User: What chemical problem does this site on the oxalate-binding protein from Eubacteriales pose?

Reply: It mixes glycine-rich loops, which offer mostly backbone, with strands bearing both oily and charged side chains. A binder must cover that surface while replacing the hydrogen bonds it takes from water. All structures and outcomes here are computed, so experiments might disagree.

User: Here is the target: MPIFKEKNTMVAENRFGGNGSVVTTHVLDEELYNGQIKLYSMTTLKPGCSIGFHKHEGNTETYFILTGKGEYNDNGTITEVSANDSTFTADGESHGLANIGTEDLVFMALIVNNPK

And the starting minibinder: EEAEEILRAYARYLFRRAREAGDEEALREVPRKMRELMERLVEEAAERGEDSEELYYYYYNVYLRVVYGSPEFREFVERAR

This is the structural model for those sequences.
């Protein structure tokens, strides 16, 4: 039963129209998603970086904040999130997350595909 | 089109005013004031019959880039170490 010590890390610029870089590390080999998971990652936003406001279609997403402080846009409602906060975005809903602090914002992200 | 230029111009104005005053609290207020303007522009577009939902995605993301992508925000982060 494998332990994944080496992981795939990707960088996206201006994700969904946001600012700067989104650093995404898959915590499982993607073949293990088995069509059920679209993303399971530890994601880092440096200060000022963001994932732009966007809509989920055919899936849901949860963030779990590990460290840092962020501006979270929940369907147009702005709130702050910090360590130990979790979020949930349902199918058809929209959200975004920006690092408004001076330290890295690190969080787990899980996107689950809708059942067929 | 015109709304994006309004947002960019207002951000430059707000940052300039805060810098001239030497007021770090004014810098912390820039995001809130920018969100207020962005929301007003979306509301005005809805009053003209435009698709305010679609425009919100666009203008909110412009707000993110204009405020948090600015040299002034970068300087704030550098001073905090």
């Amino acid at each position: 039963m494998p332990i994944f010590k080496e992981k795939n890390t990707m960088v996206a610029e201006n994700r969904f129209g946001g600012n700067g870089s989104v650093v995404t590390t898959h915590v499982l080999d993607e073949e293990l998603y088995n069509g059920q998971i679209k993303l399971y990652s530890m994601t880092t936003l440096k200060p000022g970086c963001s994932i732009g406001f966007h809509k989920h279609e055919g899936n849901t997403e949860t963030y779990f904040i590990l460290t840092g402080k962020g501006e979270y846009n929940d369907n147009g409602t702005i709130t702050e999130v910090s360590a130990n906060d979790s979020t949930f975005t349902a199918d058809g809903e929209s959200h975004g997350l920006a690092n408004i602090g001076t330290e890295d914002l690190v969080f787990m992200a899980l996107i689950v595909n809708n059942p067929k | 089109e015109e709304a994006e230029e309004i947002l960019r111009a207002y951000a430059r104005y707000l940052f300039r005013r805060a810098r001239e005053a030497g007021d770090e609290e004014a810098l912390r207020e820039v995001p809130r004031k920018m969100r207020e303007l962005m929301e007003r522009l979306v509301e005005e577009a809805a009053e003209r019959g435009e698709d305010s939902e679609e425009l919100y995605y666009y203008y909110y993301n412009v707000y993110l880039r204009v405020v948090y992508g600015s040299p002034e925000f970068r300087e704030f982060v550098e001073r905090a170490r």

What happens in a trial of L64H, R65K and F73Y?

Reply: The predicted loss is large. On helix 3, His64 hydrogen-bonds to target Ser50, which leucine only grazed, but Lys65 loses arginine's bond to the target's Gly17 backbone. Tyr73 on helix 4 bonds to the target's Ile100 backbone. New hydrogen bonds evidently do not guarantee a gain.

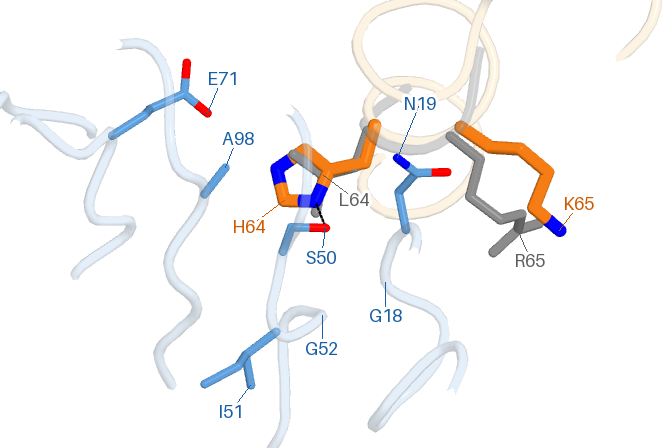
L64H and R65K near target Gly18, Asn19 and Ser50, with old side chains gray, new ones orange and target residues blue. Here and below, any dashes link polar atoms that lie close in one sampled model; only those that persist from model to model count as bonds in the text.

User: How about E5R with Y68M?

Reply: It ranks far lower. Position 5, on helix 1, is off the interface. Met68 on helix 3 still covers target Gly48 and Ile100, but tyrosine's backbone hydrogen bond to target Asn19 disappears. Either change could be responsible.

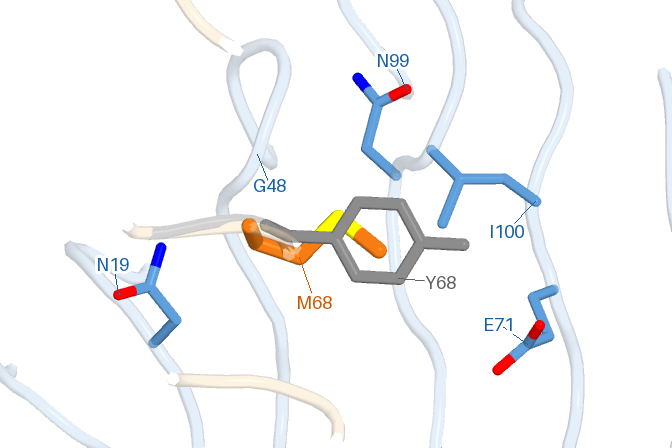
Y68M beside target Asn19, Gly48 and Ile100.

User: And S52K, Y56Q and Y68M?

Reply: Binding is predicted to be much weaker, and the binder cannot be placed reliably. Loop residue Ser52 made no lasting contact, whereas Tyr56 on helix 3 lay against target Phe53 and Gly76 and bonded to target Asn73. Losing that ring may contribute.

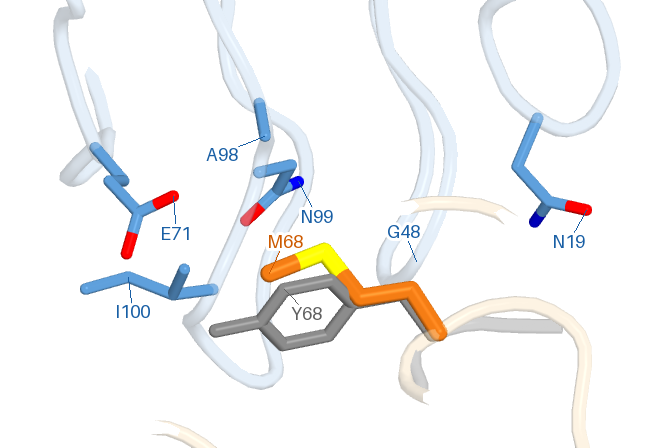
Y68M with target Asn19, Gly48 and Ile100.

User: What do G69I and A80L do?

Reply: They bring a large predicted loss. Ile69 on helix 3 presses against target Asn19, which glycine only brushed, while Leu80 on helix 4 loses alanine's contact with target Thr102. Binder Tyr57 also sheds contacts, so the added bulk may shift the binder.

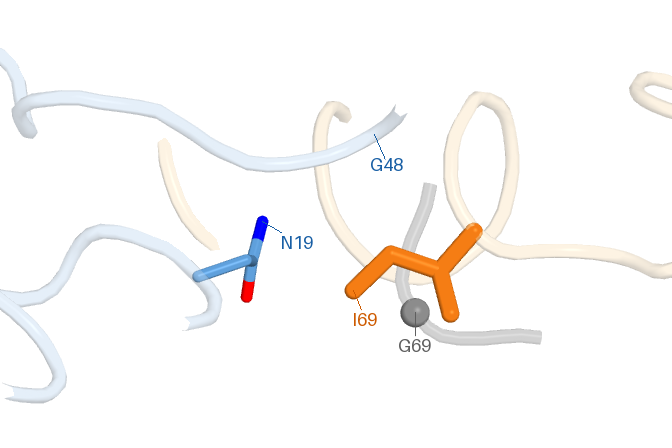
G69I near target Asn19 and Gly48.

User: What about Y60K and R65H?

Reply: The pair ranks far lower, with no dependable binding arrangement. Tyr60, on helix 3, covered target Phe53 and Ile78 while hydrogen-bonding to target Glu71. Lysine could complement that acid but lacks a flat face, and histidine lacks Arg65's reach.

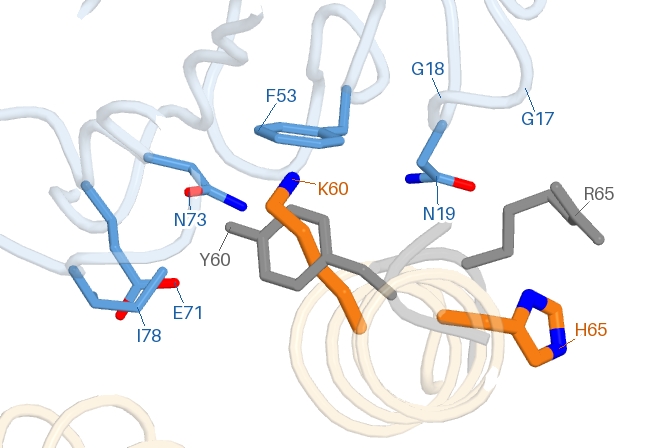
Y60K and R65H with target Gly17, Phe53 and Glu71.

User: How do Y63H and F73I fare?

Reply: They are predicted to impair binding. Tyr63 on helix 3 bonded to target Glu71, and binder Phe73 rested against target Gly48. Neither replacement keeps a lasting contact, perhaps because both are shorter.

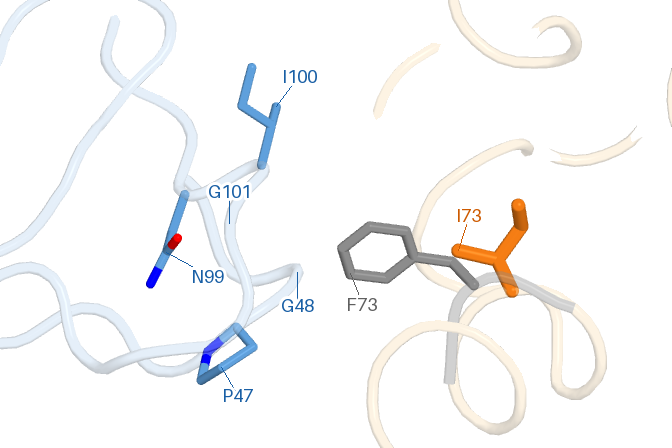
F73I near target Pro47 and Gly48.

User: Suppose the trial combines Y57L, Y60Q and F73V.

Reply: That gives a large predicted loss and leaves the binder's placement uncertain. Tyr57 on helix 3 lay along target Phe53, His54 and Lys55 and bonded to target Ser94. Its ring goes along with the other two, so the cause cannot be isolated.

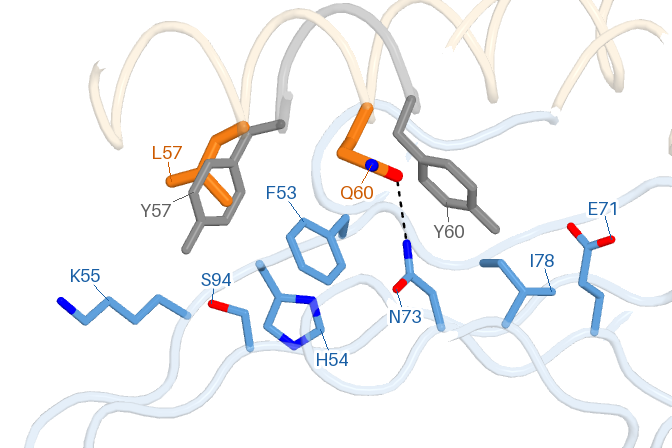
Y57L and Y60Q near target Phe53, His54 and Glu71.

User: What about Y57F with V77M?

Reply: This design ranks lower. Phe57 keeps the ring contacts but has no hydroxyl for target Ser94. On helix 4, Met77 trades target Pro47 for Gly101 and Thr102. Binder Tyr68 also loses its backbone bond, so the effect may be indirect.

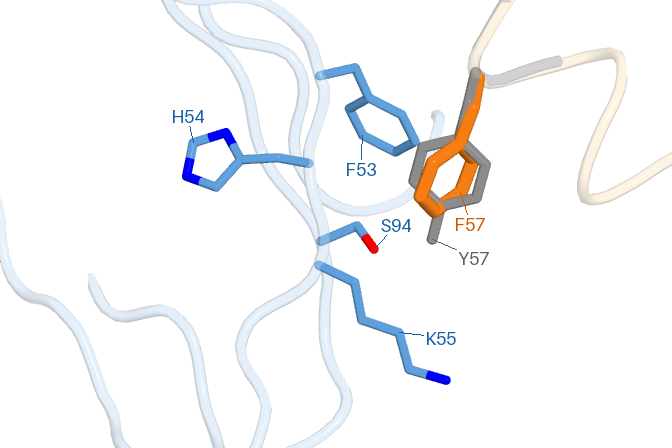
Y57F beside target Phe53, His54, Lys55 and Ser94.

User: And Y60S with G69S?

Reply: They are predicted to impair binding greatly. Ser69 only skims target Asn19, as glycine did. Ser60 loses target Glu71 and Ile78 and scarcely reaches Phe53, probably leaving a gap where the ring sat.

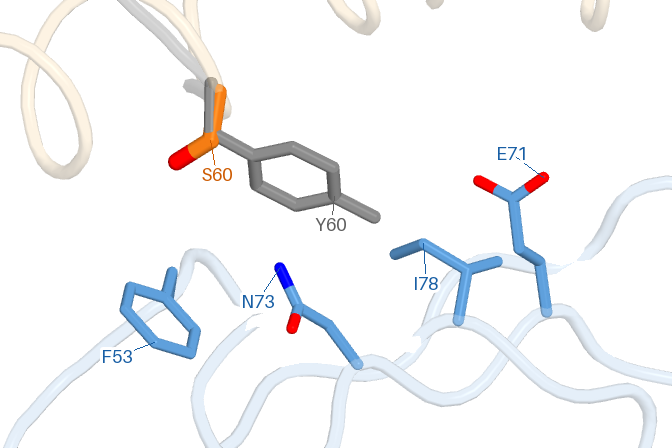
Y60S with target Phe53, Glu71, Asn73 and Ile78.

User: What comes of Y57Q and F73H?

Reply: A predicted gain, making this the best design so far, and both changes carry forward. Gln57 retains only target Phe53, and His73 just grazes target Gly48. These reduced contacts do not explain the gain, but they suggest neither original ring is essential.

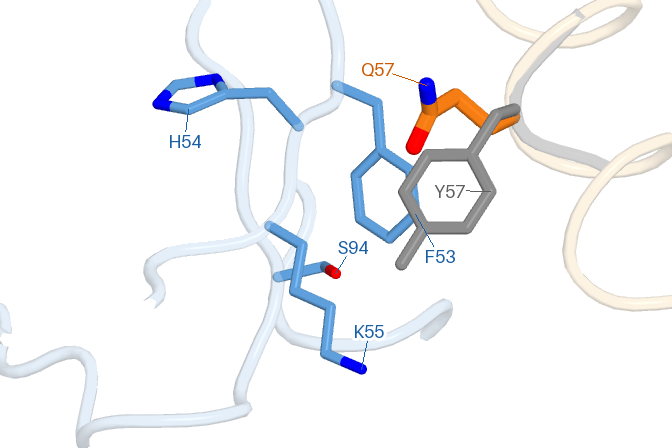
Y57Q beside target Phe53, His54, Lys55 and Ser94.

User: On that design, what do E53V and Y68M do?

Reply: The result ranks far lower. Binder position 53, in a loop, stays off the interface. Met68 keeps target Ile100 but loses Gly48 and the backbone bond to Asn19, possibly loosening that end of helix 3.

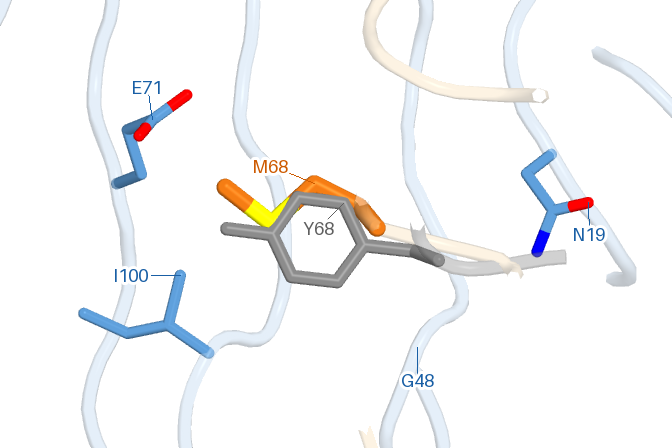
Y68M near target Asn19, Gly48 and Ile100.

User: How about P31L, E53V and A80L?

Reply: This is predicted to bind more tightly and becomes the best design so far, with all three changes kept. Leu31 on helix 2 newly brushes target Ile100, Val53 makes no lasting contact, and Leu80 meets target Thr102 as alanine did. Binder Arg28 gains a salt bridge to target Glu80, though it also nears the like-charged Lys69. Removing proline may steady helix 2, but no change earns individual credit.

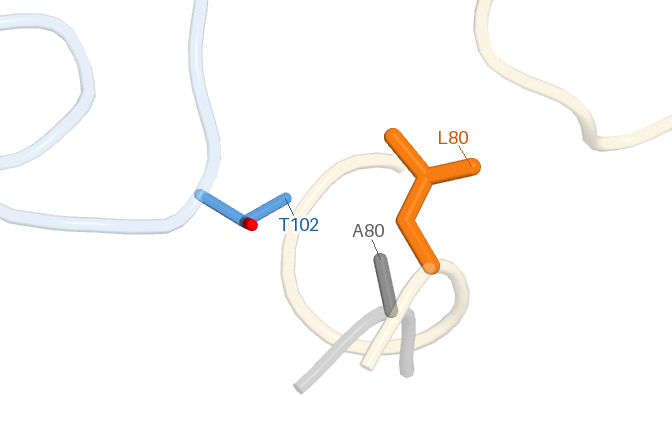
A80L beside target Thr102.

User: What about Y56Q and Y68M together?

Reply: They rank far below the best design so far. Gln56 keeps target Phe53 but loses Gly76 and Asn73. In this background Tyr68 also hydrogen-bonds to target Glu71, which methionine does not, although its backbone bond to Asn19 survives.

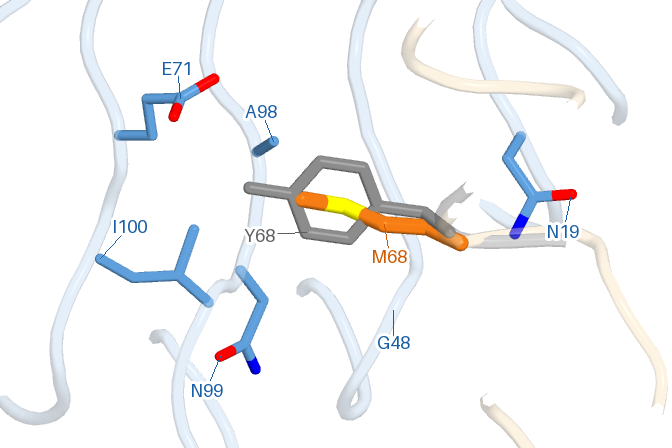
Y68M with target Asn19, Glu71 and Ala98.

User: And that pair with R19K?

Reply: The predicted loss is again large. Binder position 19, on helix 1, stays clear of the target. Gln56 makes no lasting contact, Met68 loses both hydrogen bonds, and binder Arg65 releases the target's Gly17 backbone.

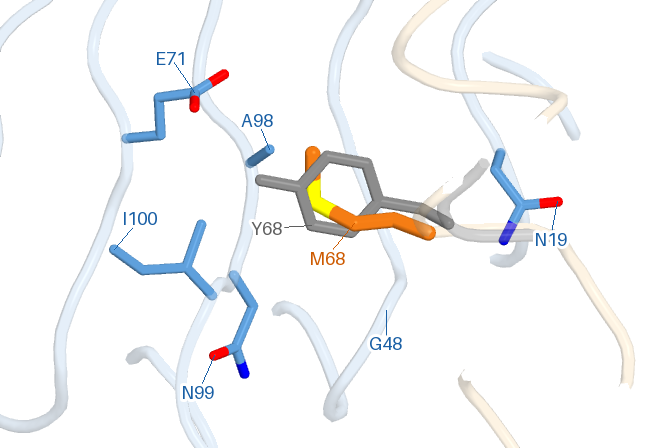
Y68M among target Gly48, Ala98 and Ile100.

User: What do Y56M and R81S do?

Reply: They are predicted to weaken binding sharply. Met56 still covers target Phe53 and Gly76 but loses the bond to Asn73. At the binder's tail, Ser81 gives up arginine's bond to the target's Thr102 backbone. Either missing bond may matter.

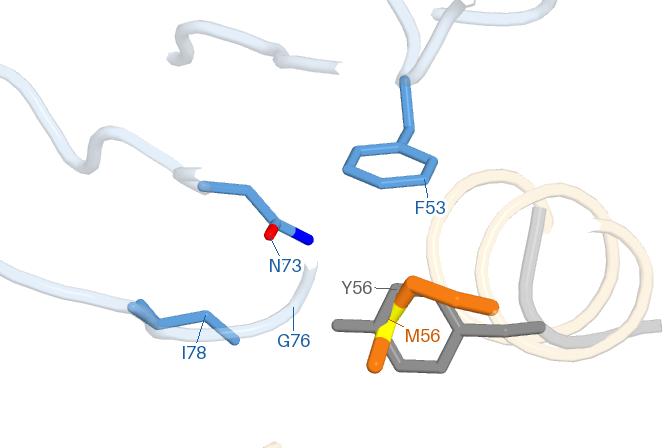
Y56M beside target Phe53, Asn73 and Gly76.

User: How does A11R with Y68M fare?

Reply: It ranks about level, and neither change is kept. Position 11, on helix 1, is off the interface. Met68 loses the bond to target Glu71 but keeps Gly48, Ala98, Ile100 and the backbone bond to Asn19. Methionine can apparently serve here, though the contacts do not fully explain why its outcomes vary.

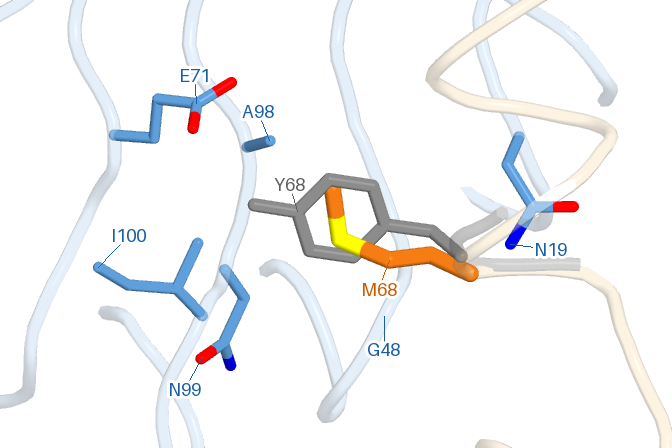
Y68M near target Asn19, Ala98 and Ile100.

User: And L7M, Y56Q and Y68M?

Reply: The design ranks far lower. Position 7, on helix 1, makes no lasting contact before or after. Gln56 disengages, Met68 loses its hydrogen bonds, and binder Asn61 no longer lies against target Gly52 and Phe53. Losing Tyr56 may unsettle neighboring contacts.

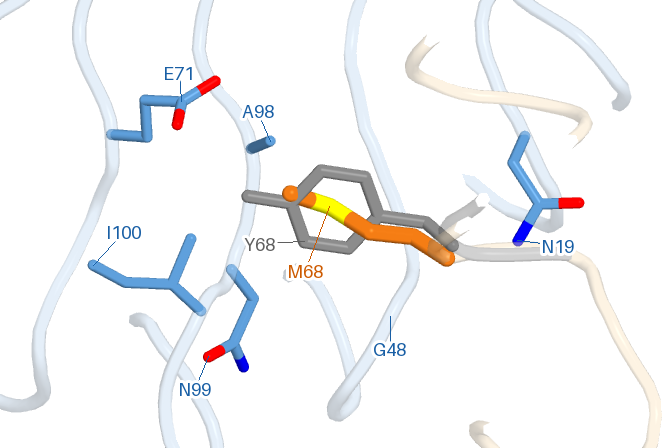
Y68M beside target Gly48, Glu71 and Ile100.

User: Which design is best overall?

Reply: The one carrying P31L, E53V, Y57Q, F73H and A80L ranks above the start and has a confidently predicted interface.

Its sequence is: EEAEEILRAYARYLFRRAREAGDEEALREVLRKMRELMERLVEEAAERGEDSVELYQYYYNVYLRVVYGSPEHREFVERLR

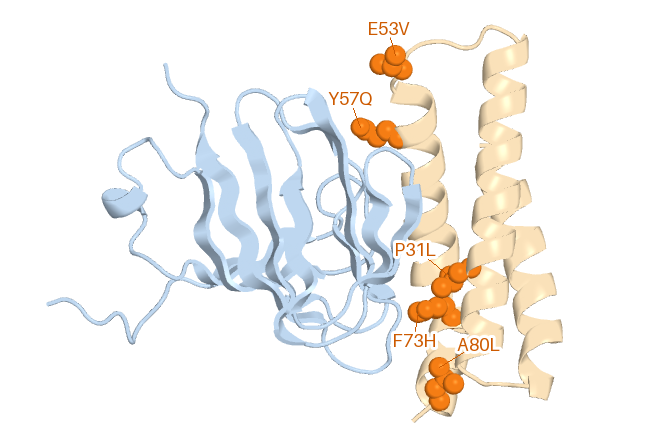
The final complex, with the target pale blue, the binder pale orange and side chains differing from the start as orange spheres.

User: So what does this target want from a binder?

Reply: The predictions favor a helix 3 rich in side chains that both cover surface and hydrogen-bond. Binder Tyr56 and Tyr60 meet target Phe53 while bonding to target Asn73 and Glu71, respectively. Tyr63, Tyr68 and a salt bridge from Arg35 also engage that glutamate. Binder Asn61 and Arg65 supply polar groups for the backbone around target Phe16 and Gly17. At the edges, binder Glu24 and Arg28 pair with opposite charges, while Val77, Leu80 and Arg81 meet target Thr102.

Binder positions 57 and 73 accept glutamine and histidine together, and methionine at 68 is tolerated in only one combination. The predictions favor keeping Tyr56, Tyr60, Tyr63, Arg65 and Gly69, since every design replacing one ranks lower. Those replacements always come with other changes, so each residue's importance remains an inference.